A phenylalanine on one of the target's helices, flanked by an arginine and an asparagine-bearing loop, offered an aromatic landmark amid polar surroundings. The target was a putative transposase helix-turn-helix domain-containing protein from Bacillaceae, and its partner a 64-residue minibinder. All structures and binding effects here were computed with a model, not measured.

Target sequence: MKTTRTCKINSITKEQTEDLITLIRTFESAKRYSFNRLIEGENEKELIKKLQPKYLLNKRFCEDAILQAQTILFSQKELLPVYLENNQKKLEKTLQKIDDYERGKKRPKQVALETCLIGLRKRKQKLEQKIETYAKHIKNKTLPPIIFGGRKNFYESMKE

Starting binder: QYDRSAELLKRVFGVDIAEPEMLRKLSETRDFEHYLLRMKLNGRPAVYHIHLNKRTRTIMLTEQ

Predicted complex (target, then binder):
Amino acid sequence: MKTTRTCKINSITKEQTEDLITLIRTFESAKRYSFNRLIEGENEKELIKKLQPKYLLNKRFCEDAILQAQTILFSQKELLPVYLENNQKKLEKTLQKIDDYERGKKRPKQVALETCLIGLRKRKQKLEQKIETYAKHIKNKTLPPIIFGGRKNFYESMKE
Amino acid sequence: QYDRSAELLKRVFGVDIAEPEMLRKLSETRDFEHYLLRMKLNGRPAVYHIHLNKRTRTIMLTEQ
Repeated sequence: MKTTRTCKINSITKEQTEDLITLIRTFESAKRYSFNRLIEGENEKELIKKLQPKYLLNKRFCEDAILQAQTILFSQKELLPVYLENNQKKLEKTLQKIDDYERGKKRPKQVALETCLIGLRKRKQKLEQKIETYAKHIKNKTLPPIIFGGRKNFYESMKE
Repeated sequence: QYDRSAELLKRVFGVDIAEPEMLRKLSETRDFEHYLLRMKLNGRPAVYHIHLNKRTRTIMLTEQ
């Protein structure tokens, strides 16, 4: 025999719906603010003093926002070398394609060769810029900005 | 100590809520949002799932 956990179902007003969504968004903003201040070197004691009056959140919510931001920061620091390596591998493949087309080892099927090479050189340039950015962050022990909430993070955008 | 979050949650659920913490948004779609929250409900702490239906304006609170 298994017992069901407590369940309550309420109809709520439009205003109550908006208030709840606003609370969630306020918490996510506090988390983003904390992450950015942690990157700048601010410590938890300084943050908690700022979060409560800035966001009008209780101390426990503020502490949780900071903890979640710290977890994201730690996770991103561990993933930066992976991001760098993945983009280096993509660049190697792009350079190989450029070399193959320039040396006549391949011919494009649907576009002119020059159009194909222009696209590949543009991709090469974008990959080189990403690699430089990641290498700089690793060297300087900094992190790129990230997007919180339901948006894809920086790692997932690099998979494309 | 200022605590607007408990006041807002009390208005939403119509019960005595205190000490909210551990807020996480687990998922969001056009019509639905799902949160996790630890709070005292009528003096008893527990972890709750909050399911919001934005289309019908209904909310379900389930103890984890």

At the outset, the binder's Ser5, Pro20, Leu23 and Leu37 gathered around that phenylalanine, the target's Phe61, while the binder's fourth strand paired with the target's backbone between Thr6 and Ile12.

## Position 59: isoleucine to leucine

I59L was flagged for a predicted loss of affinity. In the fourth strand, the binder's Ile59 had made a backbone hydrogen bond with the target's Asn10 and rested against Asn10 and Ile12. The variant could not be placed with confidence. Isoleucine's β-branched shape, which favors strands, may have mattered.

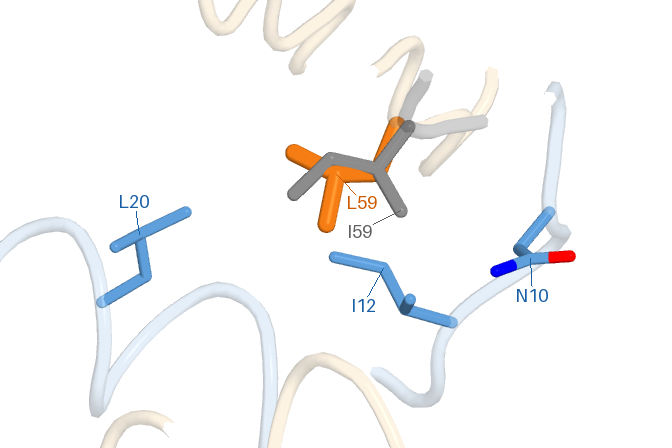
I59L beside the target's Asn10, Ile12 and Leu20, with the old side chain gray, the new one orange and target residues blue. Dashes in these pictures mark polar contacts in a single prediction; the text goes by what most predictions agree on, which may be fewer bonds.

## Position 3: aspartate to glutamate

When D3E was introduced, predicted binding weakened sharply. The binder's Asp3, in the N-terminal loop, had lain against the target's Asn58, whereas the variant had no reliable pose. Since the charge was preserved, the extra length was the likelier problem.

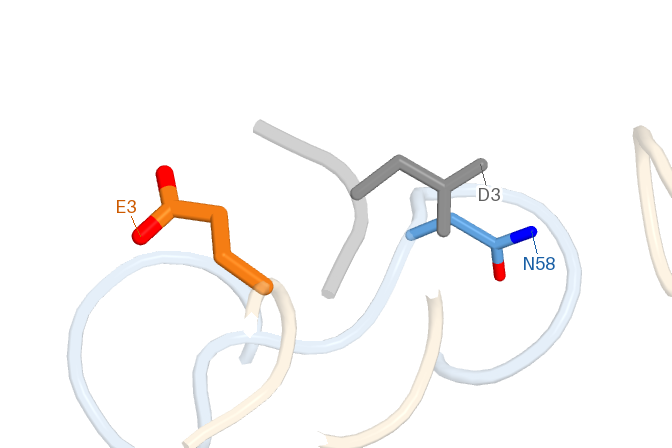
D3E near the target's Asn58, with the variant laid onto the earlier pose.

## Position 61: leucine to phenylalanine

L61F also showed a steep fall in computed affinity. The binder's Leu61 had joined its strand to the target's Lys8 through a backbone hydrogen bond. No dependable pose emerged with phenylalanine, perhaps because the rigid ring hindered that pairing.

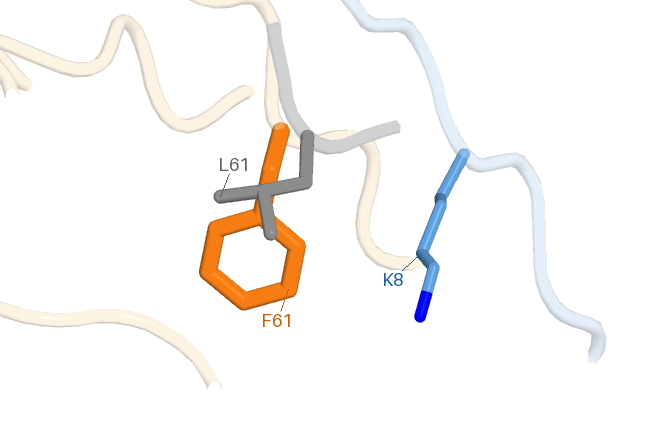
L61F near the target's Lys8, with the variant overlaid on the earlier pose.

## Position 23: leucine to threonine

For predicted binding, L23T was strongly beneficial, and it became the working design. The binder's loop residue Leu23 had touched the target's Ile24, Phe27 and Phe61, its backbone hydrogen-bonding to Asp64 and Gln68. Threonine kept both aromatic contacts and the bond to Gln68, and the pose shifted.

The binder's Asp3 and Arg4 gained hydrogen bonds to the target's backbone at Asn58 and Leu56, respectively, although other contacts lapsed, including the salt bridge from the binder's Glu19 to the target's Arg60. The smaller side chain plausibly let the whole binder settle differently.

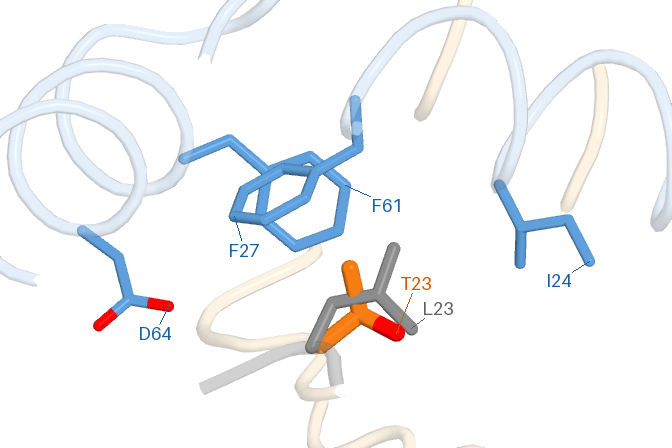
L23T among the target's Ile24, Phe27, Phe61 and Asp64.

## Position 21: glutamate to glutamine

Introducing E21Q left modelled affinity about the same, and it was not kept. The binder's loop residue Glu21 had formed a salt bridge with the target's Arg60. Glutamine substituted a hydrogen bond, while the binder's Arg24 paired with the target's Glu28. A neutral partner apparently sufficed for Arg60.

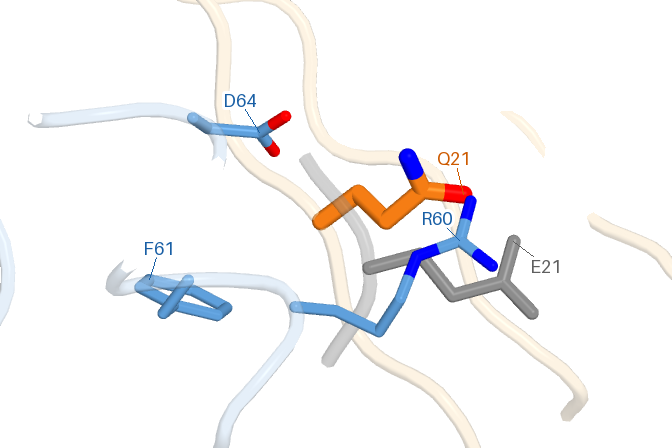
E21Q with the target's Arg60, Phe61 and Asp64.

## Position 8: leucine to glutamine

L8Q was predicted to raise binding and joined L23T in the working design. In the binder's first helix, Leu8 had leaned on the target's Asp19, Thr22 and Leu23; glutamine touched only Asp19. Elsewhere, the binder's Gln1 reached the target's Gln52, Asp3 gained a hydrogen bond to Asn58, and Pro20 met Arg60, while Val12 lost its backbone bond to Gln16. An amide may have suited the charged Asp19 better than a hydrocarbon did.

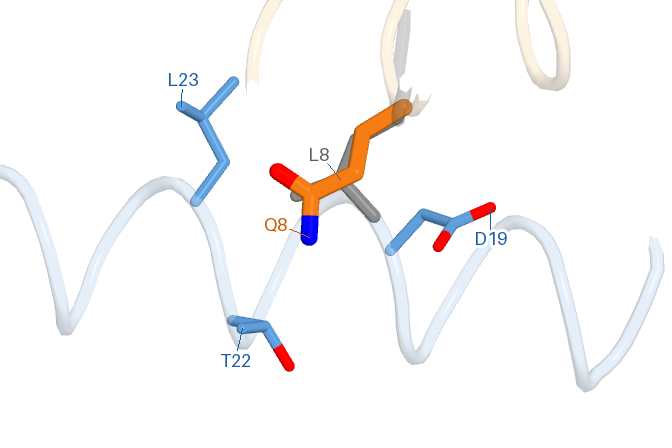
L8Q facing the target's Asp19, Thr22 and Leu23.

## Position 60: methionine to valine

M60V registered as making little difference to predicted affinity and was set aside. The binder's Met60, in the fourth strand, by now had no lasting contact with the target. Valine had none either, which probably explained the indifference.

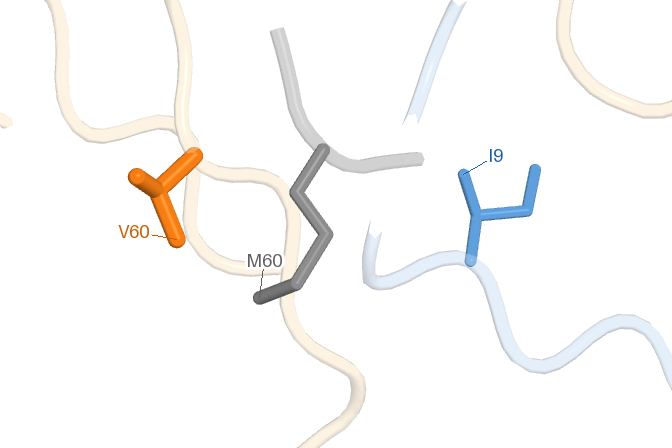
M60V near the target's Ile9.

## Position 5: serine to alanine

With S5A in the working design, computed binding weakened. In the first helix, the binder's Ser5 had hydrogen-bonded to the target's backbone at Leu56 and Asn58 and nestled against Leu57 and Phe61. Alanine retained only the Phe61 contact. The binder's Gln1 also let go of the target's Gln52 and Pro53, and Asp3 lost its bond to the Asn58 backbone. The hydroxyl thus seemed to secure the surrounding N-terminal segment.

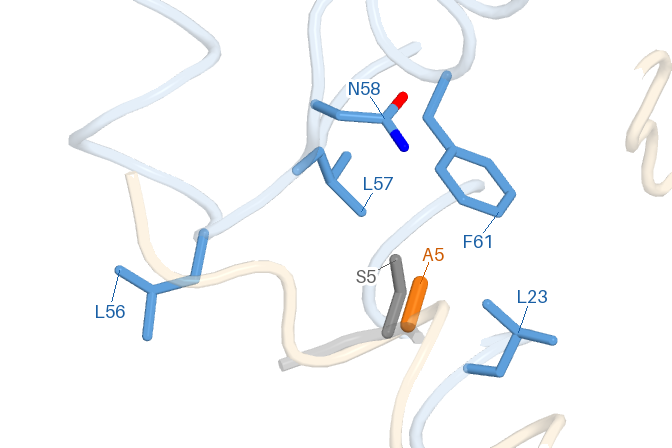
S5A among the target's Leu23, Leu56, Leu57, Asn58 and Phe61.

## Position 4: arginine to glutamine

R4Q came out level in predicted affinity and was not adopted. Both residues, at the start of the binder's helix, rested on the target's Leu56 and bonded to it backbone to backbone, an interaction that needs no positive charge.

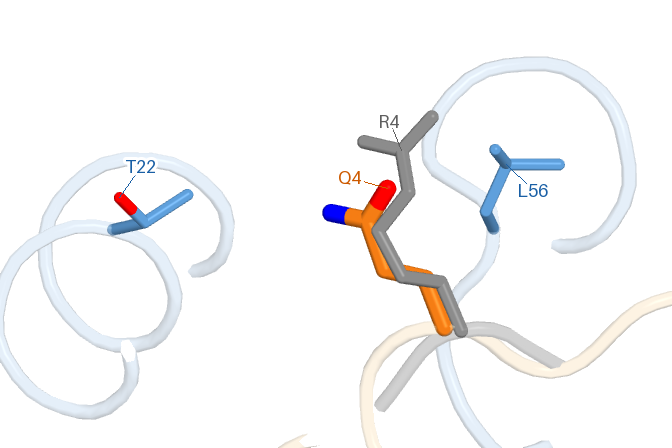
R4Q with the target's Thr22 and Leu56.

## Position 33: glutamate to asparagine

In terms of modelled binding, E33N was neutral, so Glu33 stayed. This residue of the binder's second strand had formed a salt bridge with the target's Arg25, whereas asparagine made no persistent contact. The ion pair seemed dispensable, as is common where water competes for the charges.

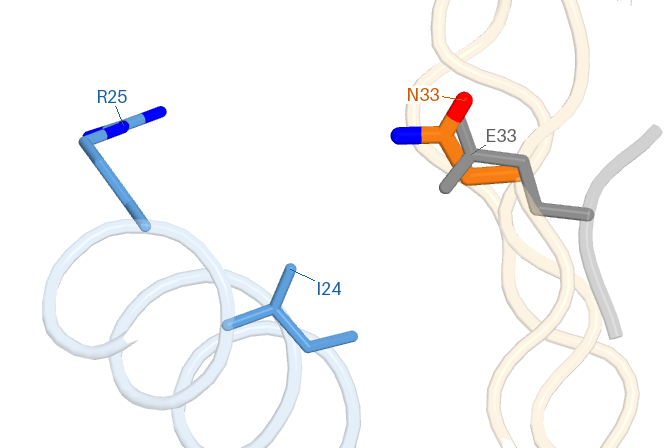
E33N near the target's Ile24 and Arg25.

## Position 63: glutamate to tryptophan

Introducing E63W greatly decreased predicted affinity. Near the end of the fourth strand, the binder's Glu63 had only grazed the target's Thr6 and Cys7, yet the variant yielded no trustworthy pose. Such faint contacts did not explain the loss, though bulk or the missing charge may have contributed.

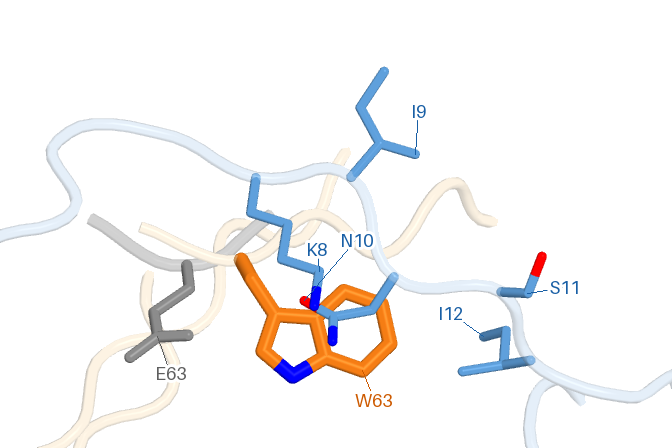
E63W along the target's Lys8 to Ile12, with the variant laid onto the earlier pose.

## Position 52: leucine to methionine

L52M was expected to leave binding intact, and the working design did not change. From the third strand, the binder's Leu52 had touched the target's Ile21, and methionine reached Ile24 as well. Either nonpolar side chain appeared adequate for this hydrophobic helix face.

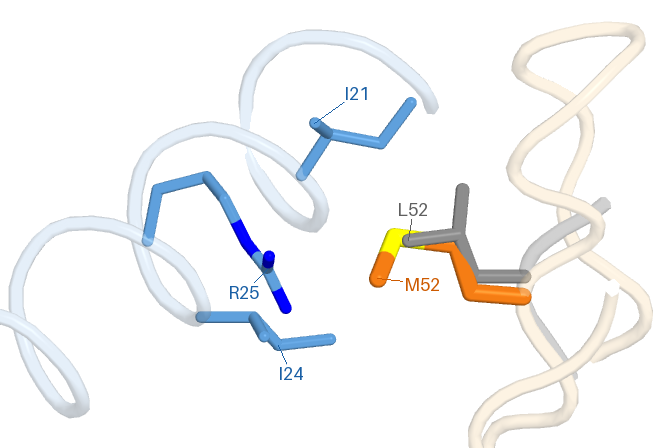
L52M with the target's Ile21, Ile24 and Arg25.

## Position 58: threonine to proline

T58P was marked by a large predicted drop in affinity. The binder's Thr58 had merely brushed the target's Thr17, and proline made no stable contact. The pose moved, separating the binder's Gln1, Pro20 and Met22 from the target's Gln52, Arg60 and Leu23, respectively. Proline lacks a backbone hydrogen-bond donor and probably distorted the fourth strand.

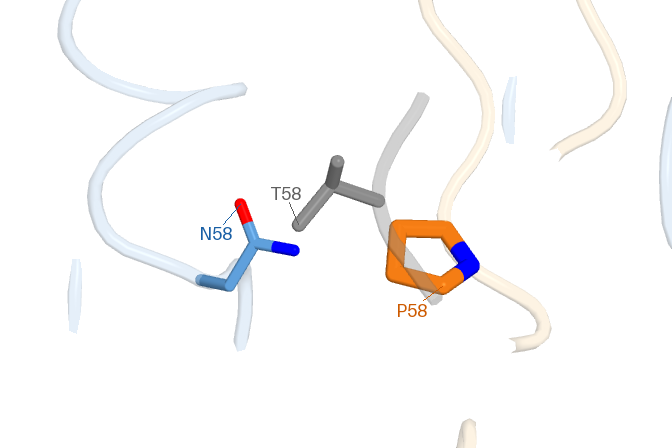
T58P and the target's Asn58, with the old binder laid onto the new pose.

## Position 35: tyrosine to lysine

When Y35K was introduced, computed binding was essentially unchanged, and tyrosine was retained. Like Tyr35 in the binder's second strand, lysine lay against the target's Ile24, and it added a salt bridge to Glu28. However, the binder's Glu33 now sat close to that same acid, possibly offsetting the gain.

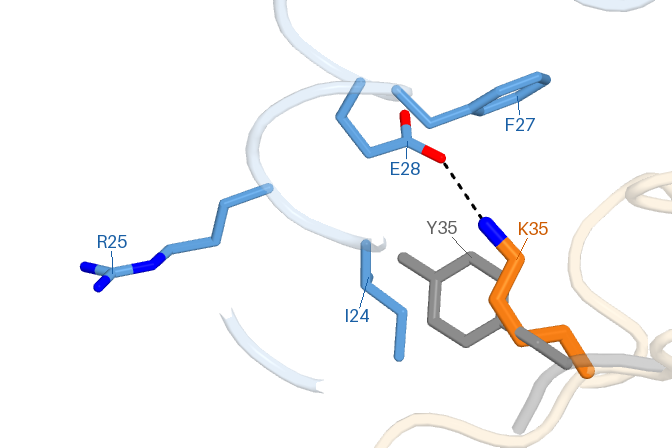
Y35K with the target's Ile24, Arg25, Phe27 and Glu28.

## Position 60: methionine to glutamine

M60Q read as flat for predicted affinity and was not carried forward. Where the binder's Met60 had made no steady contact, glutamine just skimmed the target's Lys8. As with valine, the result suggested a permissive position.

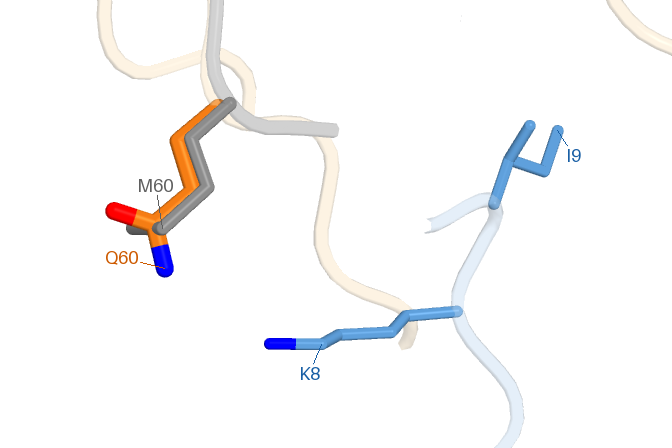
M60Q near the target's Lys8 and Ile9.

## Position 62: threonine to tryptophan

As far as modelled binding went, T62W was neutral, and it was not kept. In the fourth strand, the binder's Thr62 had sat against the target's Lys8. Tryptophan only glanced off Lys8, Ile9 and Asn10, so its ring apparently found room but no pocket.

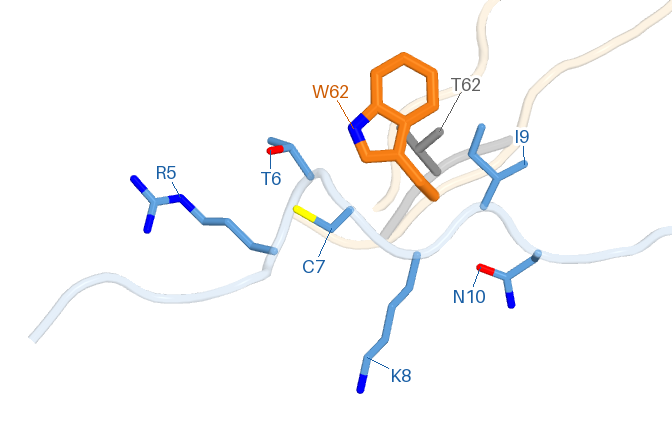
T62W beside the target's Arg5 to Asn10.

## What the target favored

The best design overall carried L8Q+L23T. Its predicted binding was far better than the starting binder's, and its interface was modelled with confidence.

Final binder: QYDRSAEQLKRVFGVDIAEPEMTRKLSETRDFEHYLLRMKLNGRPAVYHIHLNKRTRTIMLTEQ

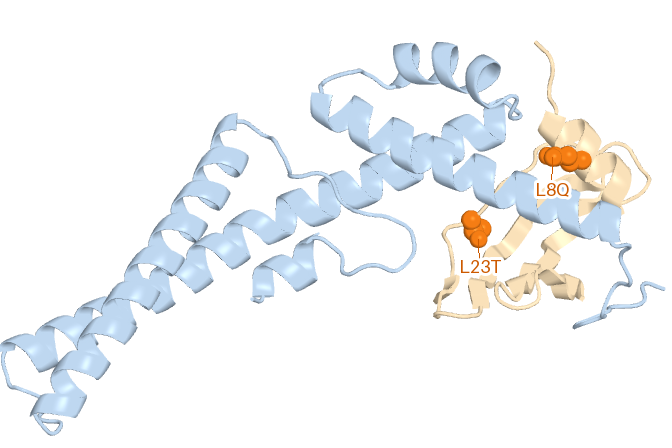
The whole final complex, with the target pale blue, the binder pale orange and the changed side chains as orange spheres.

The predictions favored a nonpolar enclosure for the target's Phe61, supplied by the binder's Leu9, Pro20, Met22 and Leu37. In the final model, Met22 rather than Thr23 occupied the spot beside the target's Phe27 and Gln68. The binder's Ile50, Leu52 and Ile59 covered the hydrophobic helix face running from the target's Leu20 to Ile24.

Around this core, the predictions favored short polar side chains at binder positions 3 and 5, aspartate and serine, to hold the target's Leu56 to Asn58 loop. They also preferred glutamine to leucine at 8, threonine to leucine at 23, and isoleucine to leucine at 59. Binder positions 4, 21, 33, 35, 52, 60 and 62 tolerated the replacements tried, and individual salt bridges counted for little. Predicted binding suffered from lengthening Asp3, removing the hydroxyl of Ser5, or giving the fourth strand a proline at 58 or an aromatic ring at 61 or 63.